The target is NsrR, a helix-turn-helix transcriptional repressor from Pseudomonadota. Its binding site combines helices near the N-terminus with a loop and short helix near the C-terminus, presenting aromatic and aliphatic side chains bordered by charged ones.

Target sequence: MKLTFYTDYSLRVLLYLAHENNRSVTITELAEFYDISRNHLVKVVHQLGLNGFIKTTRGRAGGIILGKKPNEISVGNVVRLSEPDIDLLDCFNQEKDHCKISRACKLKGILKKAQNNFLKELDDCLLSDLLIPEKKFFNPDIPIHFINNL

Starting minibinder, 91 residues: GLEEKRKFAREQLKELMEVFRLFIKWVKKQKKLLKEAGKDDPSEFSFKFEAFKLKRQMKGAYKRFLKKYGKYLSKEELEELKKIYEEAKNQ

Two binder helices form the starting interface. Helix 1 lies mainly against target Ile142, Pro143, Phe146 and Ile147, while helix 2 spans both the N-terminal patch around target Phe33 and the C-terminal segment. All structures here are computed, and each change in affinity reflects how a prediction model rates the interface, not a measurement.

## Design 1: Q12M

Q12M, in helix 1, leaves predicted affinity about the same. Gln12 only grazes target Phe146 and Leu150, whereas methionine rests against Phe146. The added hydrophobic contact brings no clear benefit, so the starting design remains the current lead.

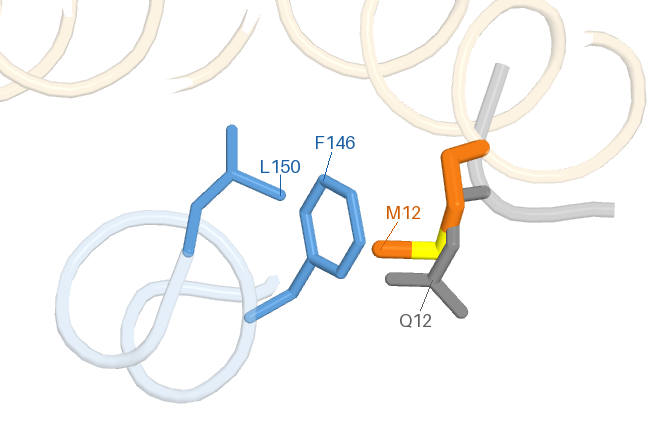
Q12M beside target Phe146 and Leu150, with the old side chain gray, the new one orange and target residues blue. Here and below, any dashes link polar atoms that lie close in one sampled model; a bond that most other predictions lack is treated as absent in the text.

## Design 2: V19A, R64I, F65W

Predicted affinity decreases when V19A in helix 1 joins R64I and F65W in helix 2. In the current lead, Val19 contacts target Pro143, Phe146 and Ile147, Arg64 hydrogen-bonds to the target's C-terminal backbone, and Phe65 meets target Leu150. The variant cannot be placed reliably. Lost packing, lost hydrogen bonds or tryptophan's bulk could each contribute, and all three mutations are dropped.

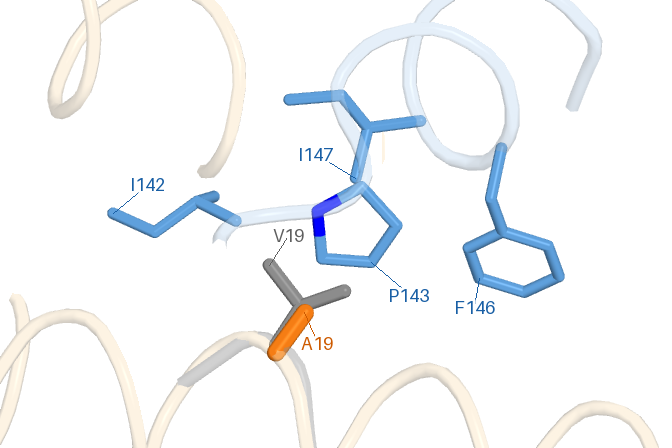
V19A overlaid on the earlier pose, near target Pro143, Phe146 and Ile147.

## Design 3: W26N

With W26N in helix 1, predicted affinity increases. Trp26 hardly reaches target Phe137, but Asn26 settles against target Phe138, as do binder Phe23 and Val27. Binder Pro42 also gains target Ile132, although contacts elsewhere with target Phe137 and Leu15 are lost. Removing the bulky indole probably lets the target loop fit closer. This becomes the current lead.

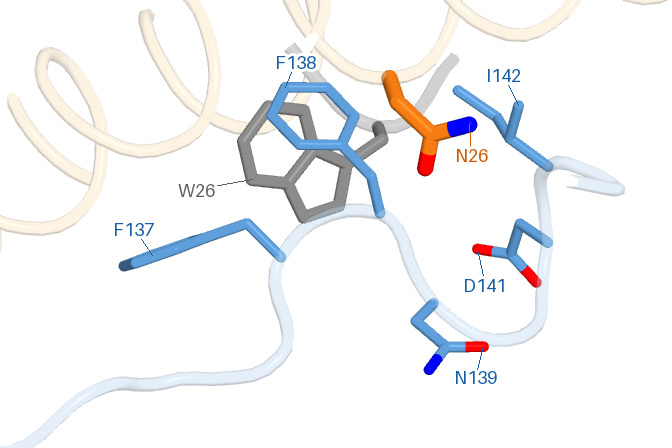
W26N with target Phe137, Phe138 and Ile142.

## Design 4: E50D

E50D, in helix 2, causes a large decrease in predicted affinity. Glu50 hydrogen-bonds to the backbone of target Phe137 and lies against Phe137 and Phe138; the variant has no dependable pose. Aspartate keeps the charge but is one methylene shorter, suggesting that reach matters here. Glu50 stays.

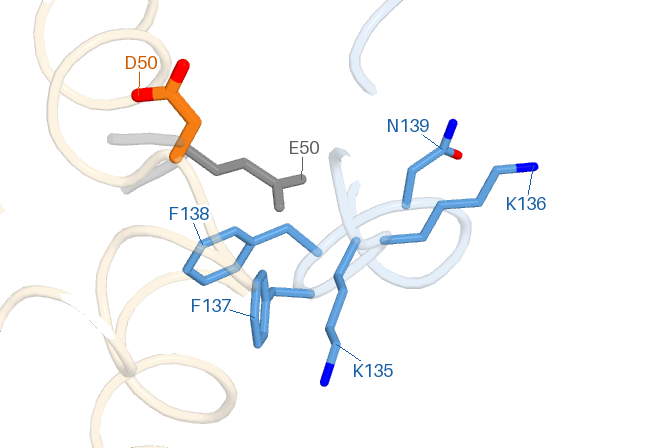
E50D superimposed on the earlier pose, beside target Lys135 through Asn139.

## Design 5: N26P, F52A

Combining N26P with F52A sharply decreases predicted affinity. In the current lead, Asn26 touches target Phe138, and Phe52 in helix 2 covers target Glu29, Glu32 and Phe33. Proline may distort helix 1, and alanine removes a broad packing surface. No convincing complex emerges, the two effects cannot be separated, and neither mutation is kept.

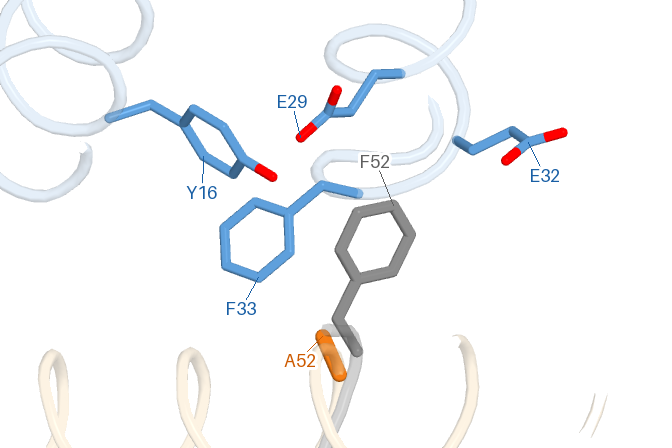
F52A on the earlier pose, facing target Tyr16, Glu29, Glu32 and Phe33.

## Design 6: E15P, E50D

Predicted affinity decreases steeply with E15P and E50D, and the pair is discarded. Glu15 normally leans on target Phe146 while Glu50 holds the target loop, but this variant's placement is uncertain. E50D was already very costly alone, so any further harm from proline in helix 1 is unresolved.

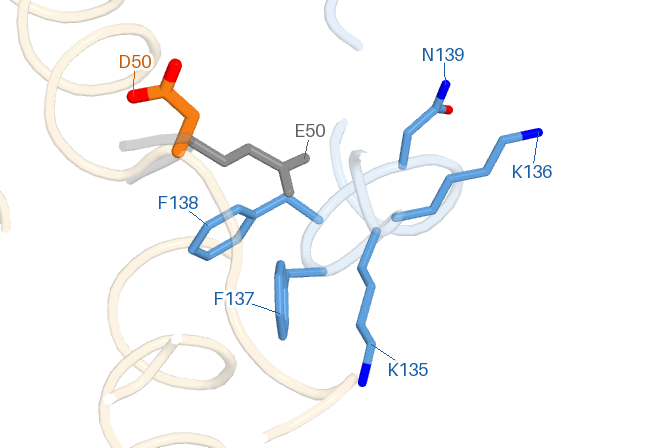
E50D mapped onto the earlier pose, near target Lys135, Phe137 and Phe138.

## Design 7: R64L

R64L, in helix 2, makes little difference to predicted affinity. Leucine preserves contact with target Leu150 but gives up arginine's hydrogen bonds to the backbone of target Ile147 and Leu150. Those bonds appear dispensable when packing remains. The current lead retains Arg64.

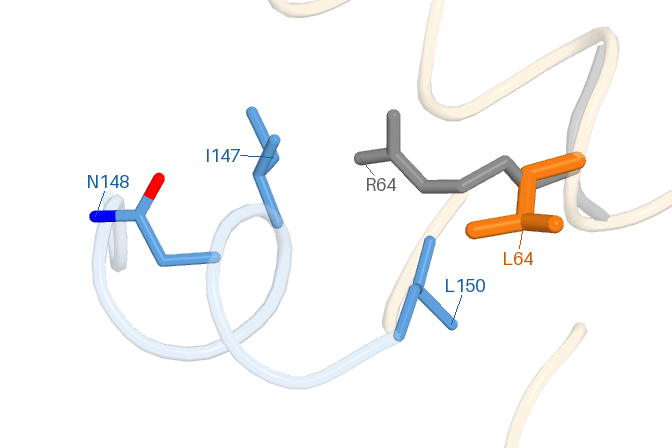
R64L next to target Ile147, Asn148 and Leu150.

## Design 8: Q12H

Predicted affinity holds steady with Q12H. Histidine meets target Phe146 more fully than glutamine does, and binder Ser46 picks up target Lys135. As with methionine, closer contact at position 12 offers no evident advantage, and Gln12 stays.

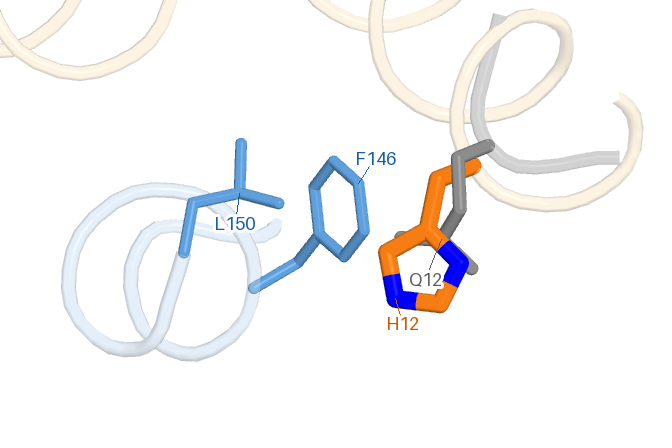
Q12H alongside target Phe146 and Leu150.

## Design 9: L54E

The helix 2 mutation L54E decreases predicted affinity. Like leucine, glutamate touches target Phe138, but binder Phe23 loses target Ile142, and hydrogen bonds from binder Glu50 and Gln57 to target Phe137 and Asn148, respectively, disappear. A charge in this hydrophobic patch probably unsettles its surroundings. Leu54 is retained.

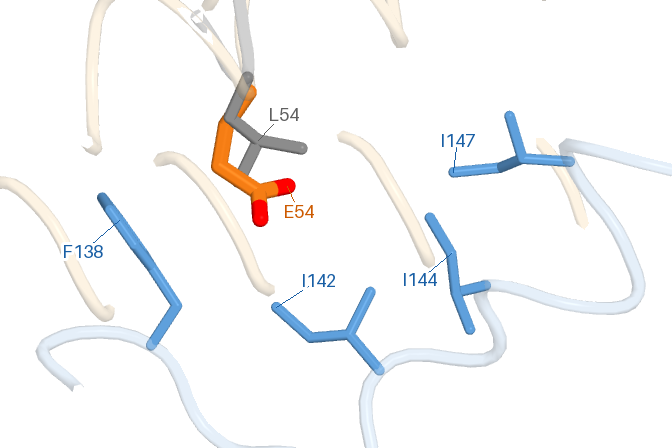
L54E among target Phe138, Ile142, Ile144 and Ile147.

## Design 10: P42F, L54F

Together, P42F and L54F in helix 2 decrease predicted affinity. Phe42 keeps proline's contact with target Ile132, while Phe54 extends beyond target Phe138 to Ile142, Ile144 and Ile147. These broader contacts do not explain the result, and the current lead is unchanged.

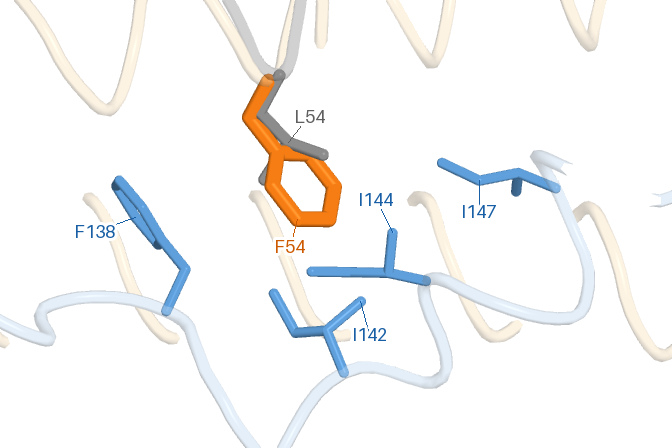
L54F with target Phe138, Ile142, Ile144 and Ile147.

## Design 11: A61F

A large decrease in predicted affinity follows A61F. Ala61, in helix 2, sits directly against target Ile147, and the variant yields no trustworthy pose. There is probably too little room for an aromatic ring, and alanine stays.

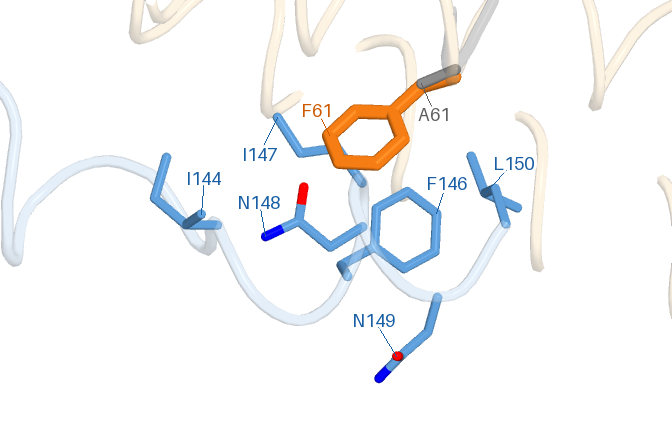
A61F laid over the earlier pose, near target Ile144, Ile147 and Leu150.

## Design 12: E18R, Q57K

Pairing E18R in helix 1 with Q57K in helix 2 increases predicted affinity. Glu18 had no steady contact, and Arg18 merely brushes target Pro143. Lys57 trades glutamine's hydrogen bond to target Asn148 for glancing contacts there and at Ile144 and Ile147. Elsewhere, binder Asn26 gains a hydrogen bond to the target Phe137 backbone, and binder Ser46 meets target Lys135. The benefit may be indirect and cannot be assigned to either mutation. Both enter the current lead.

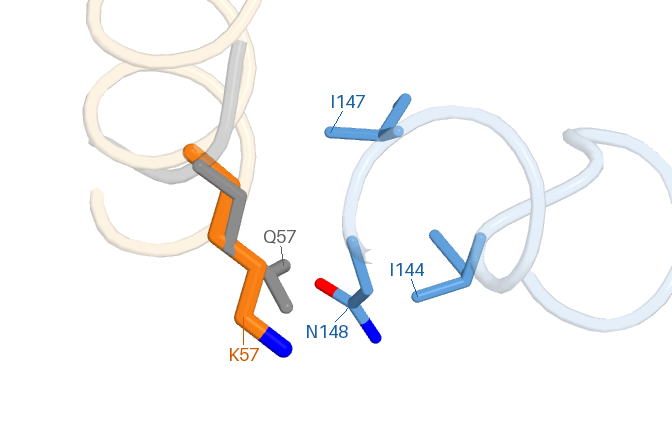
Q57K near target Ile144, Ile147 and Asn148.

## Design 13: F47W

Predicted affinity decreases with F47W in helix 2. Phe47 contacts target Phe137 and Phe138, whereas tryptophan keeps only Phe137. Binder Asn26 and Ser46 also lose their hydrogen bonds to the target backbone, suggesting that the larger ring displaces the loop. Phe47 is kept.

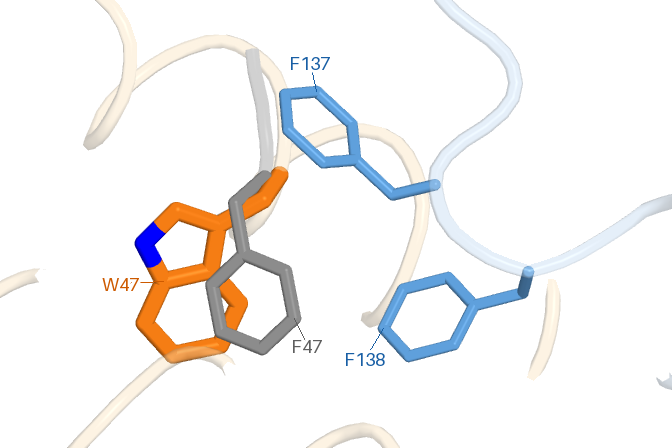
F47W beside target Phe137 and Phe138.

## Design 14: K53Q

After K53Q in helix 2, predicted affinity is essentially unchanged. A salt bridge to target Glu20 gives way to a hydrogen bond with target Tyr16. Binder Phe45 shifts from target Ile132 to Leu15, and binder Ser46 gains target Phe137, while Asn26 and Ser46 lose hydrogen bonds to the target loop. These exchanges may roughly cancel. Lys53 remains.

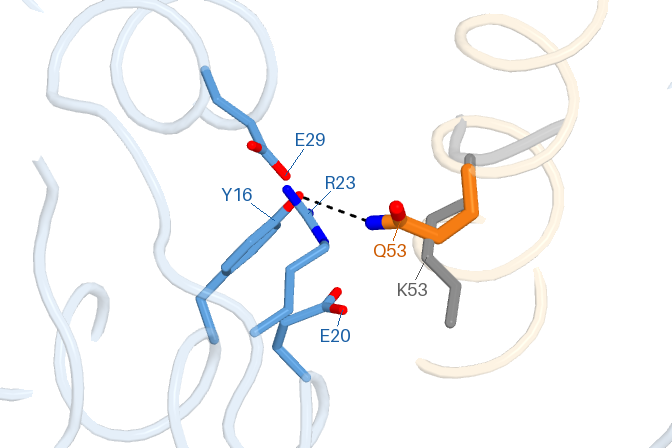
K53Q with target Tyr16, Glu20, Arg23 and Glu29.

## Design 15: E50D, F52I, K68R

E50D, F52I and K68R, all in helix 2, greatly decrease predicted affinity. In the current lead, Glu50 hydrogen-bonds to the target backbone from Lys135 to Phe137, Phe52 covers the patch around target Phe33, and Lys68 skims the target's C-terminus. The variant has no reliable placement and is dropped. E50D could account for the loss alone, so little is learned about the other two.

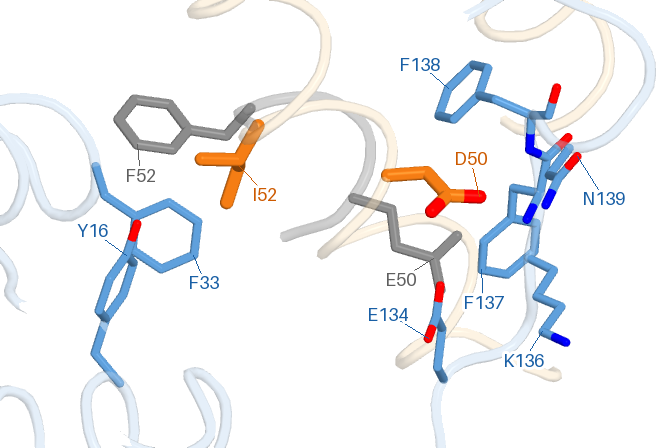
E50D and F52I overlaid on the earlier pose, with target Tyr16, Phe33, Phe137 and Phe138.

## Design 16: S46Q, F49Q, E50Q

Predicted affinity increases with S46Q, F49Q and E50Q in helix 2. Ser46 hydrogen-bonded to the backbone of target Pro133; the longer Gln46 adds bonds to the backbone of Ile132 and Lys135 and rests on target His19. Gln49 preserves phenylalanine's packing against target Tyr16 and Phe33, loses His19, and hydrogen-bonds to target Glu20 and the Tyr16 backbone.

Gln50 has glutamate's reach and keeps the bonds to target Lys135 and Phe137, though not Lys136, while removing a negative charge near target Glu134. New hydrogen bonds and reduced repulsion plausibly both help, but no mutation is tested alone. All three join the current lead.

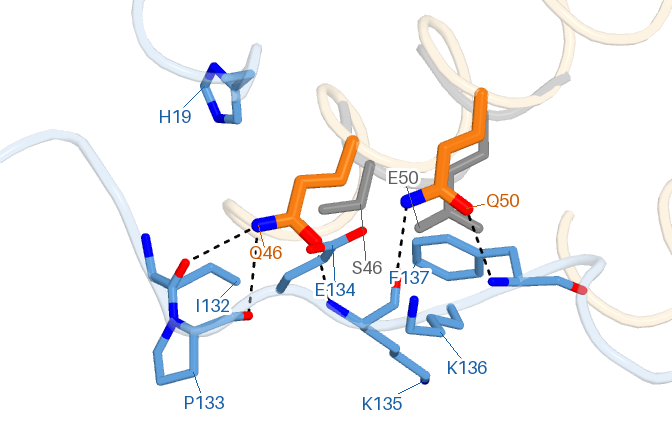
E50Q and S46Q with target His19 and Ile132 through Phe137.

## Design 17: F65L

F65L, in helix 2, increases predicted affinity and is carried forward. Leucine keeps phenylalanine's contact with target Leu150, which now also meets binder Gln12 and Leu16. Target Phe146 exchanges contact with binder Gln12 for Val19. The smaller side chain may let the target's C-terminus nestle between the two helices.

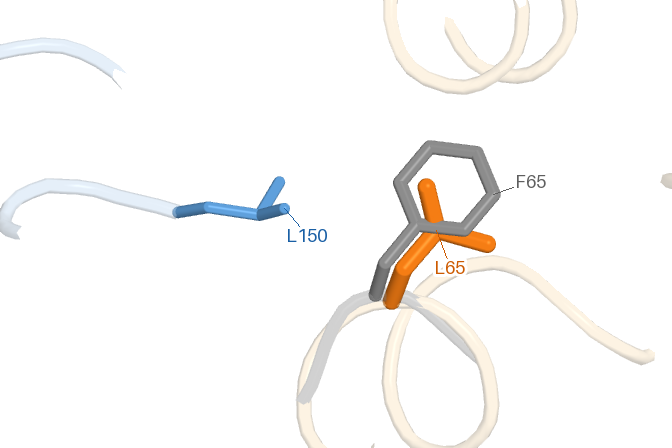
F65L beside target Leu150.

## What this target wants from a binder

The best design overall is design 17, carrying E18R, W26N, S46Q, F49Q, E50Q, Q57K and F65L. Its interface is confidently modelled, and its predicted affinity is far above that of the start.

Final sequence: GLEEKRKFAREQLKELMRVFRLFIKNVKKQKKLLKEAGKDDPSEFQFKQQAFKLKRKMKGAYKRLLKKYGKYLSKEELEELKKIYEEAKNQ

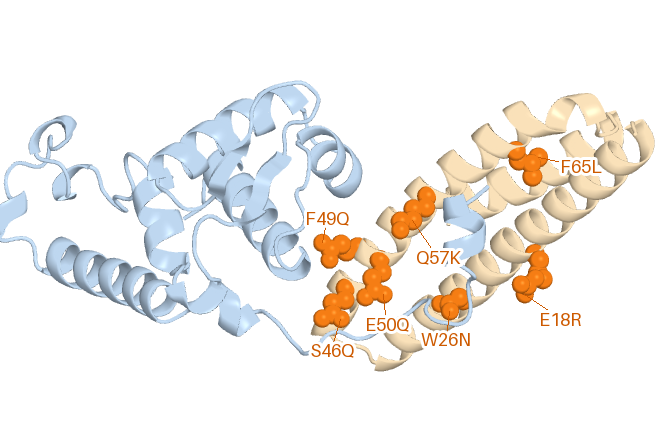
The final complex, with the target pale blue, the binder pale orange and side chains that differ from the start as orange spheres.

The predictions favor a binder that holds the backbone of the target's Ile132 to Phe138 loop with polar side chains of sufficient reach: asparagine at binder position 26 and glutamines at 46 and 50. Around them, binder Phe23, Val27, Phe47 and Leu54 give target Phe138 a hydrophobic seat.

Against the target's N-terminal helices, the favored design uses aromatic Phe45 and Phe52, hydrogen-bonding Gln49, and Lys53 and Arg56 opposite target glutamates, although the charge at 53 appears optional. At the target's C-terminus, the predictions favor compact hydrophobic packing from binder Val19, Ala61 and Leu65. Binder positions 12 and 64 tolerate the single substitutions tried.

The predictions argue against shortening binder residue 50 to aspartate, placing a negative charge at 54, or using tryptophan at 26 or 47 or phenylalanine at 61. Prolines within helix 1 are also suspect, though they appear only alongside other mutations.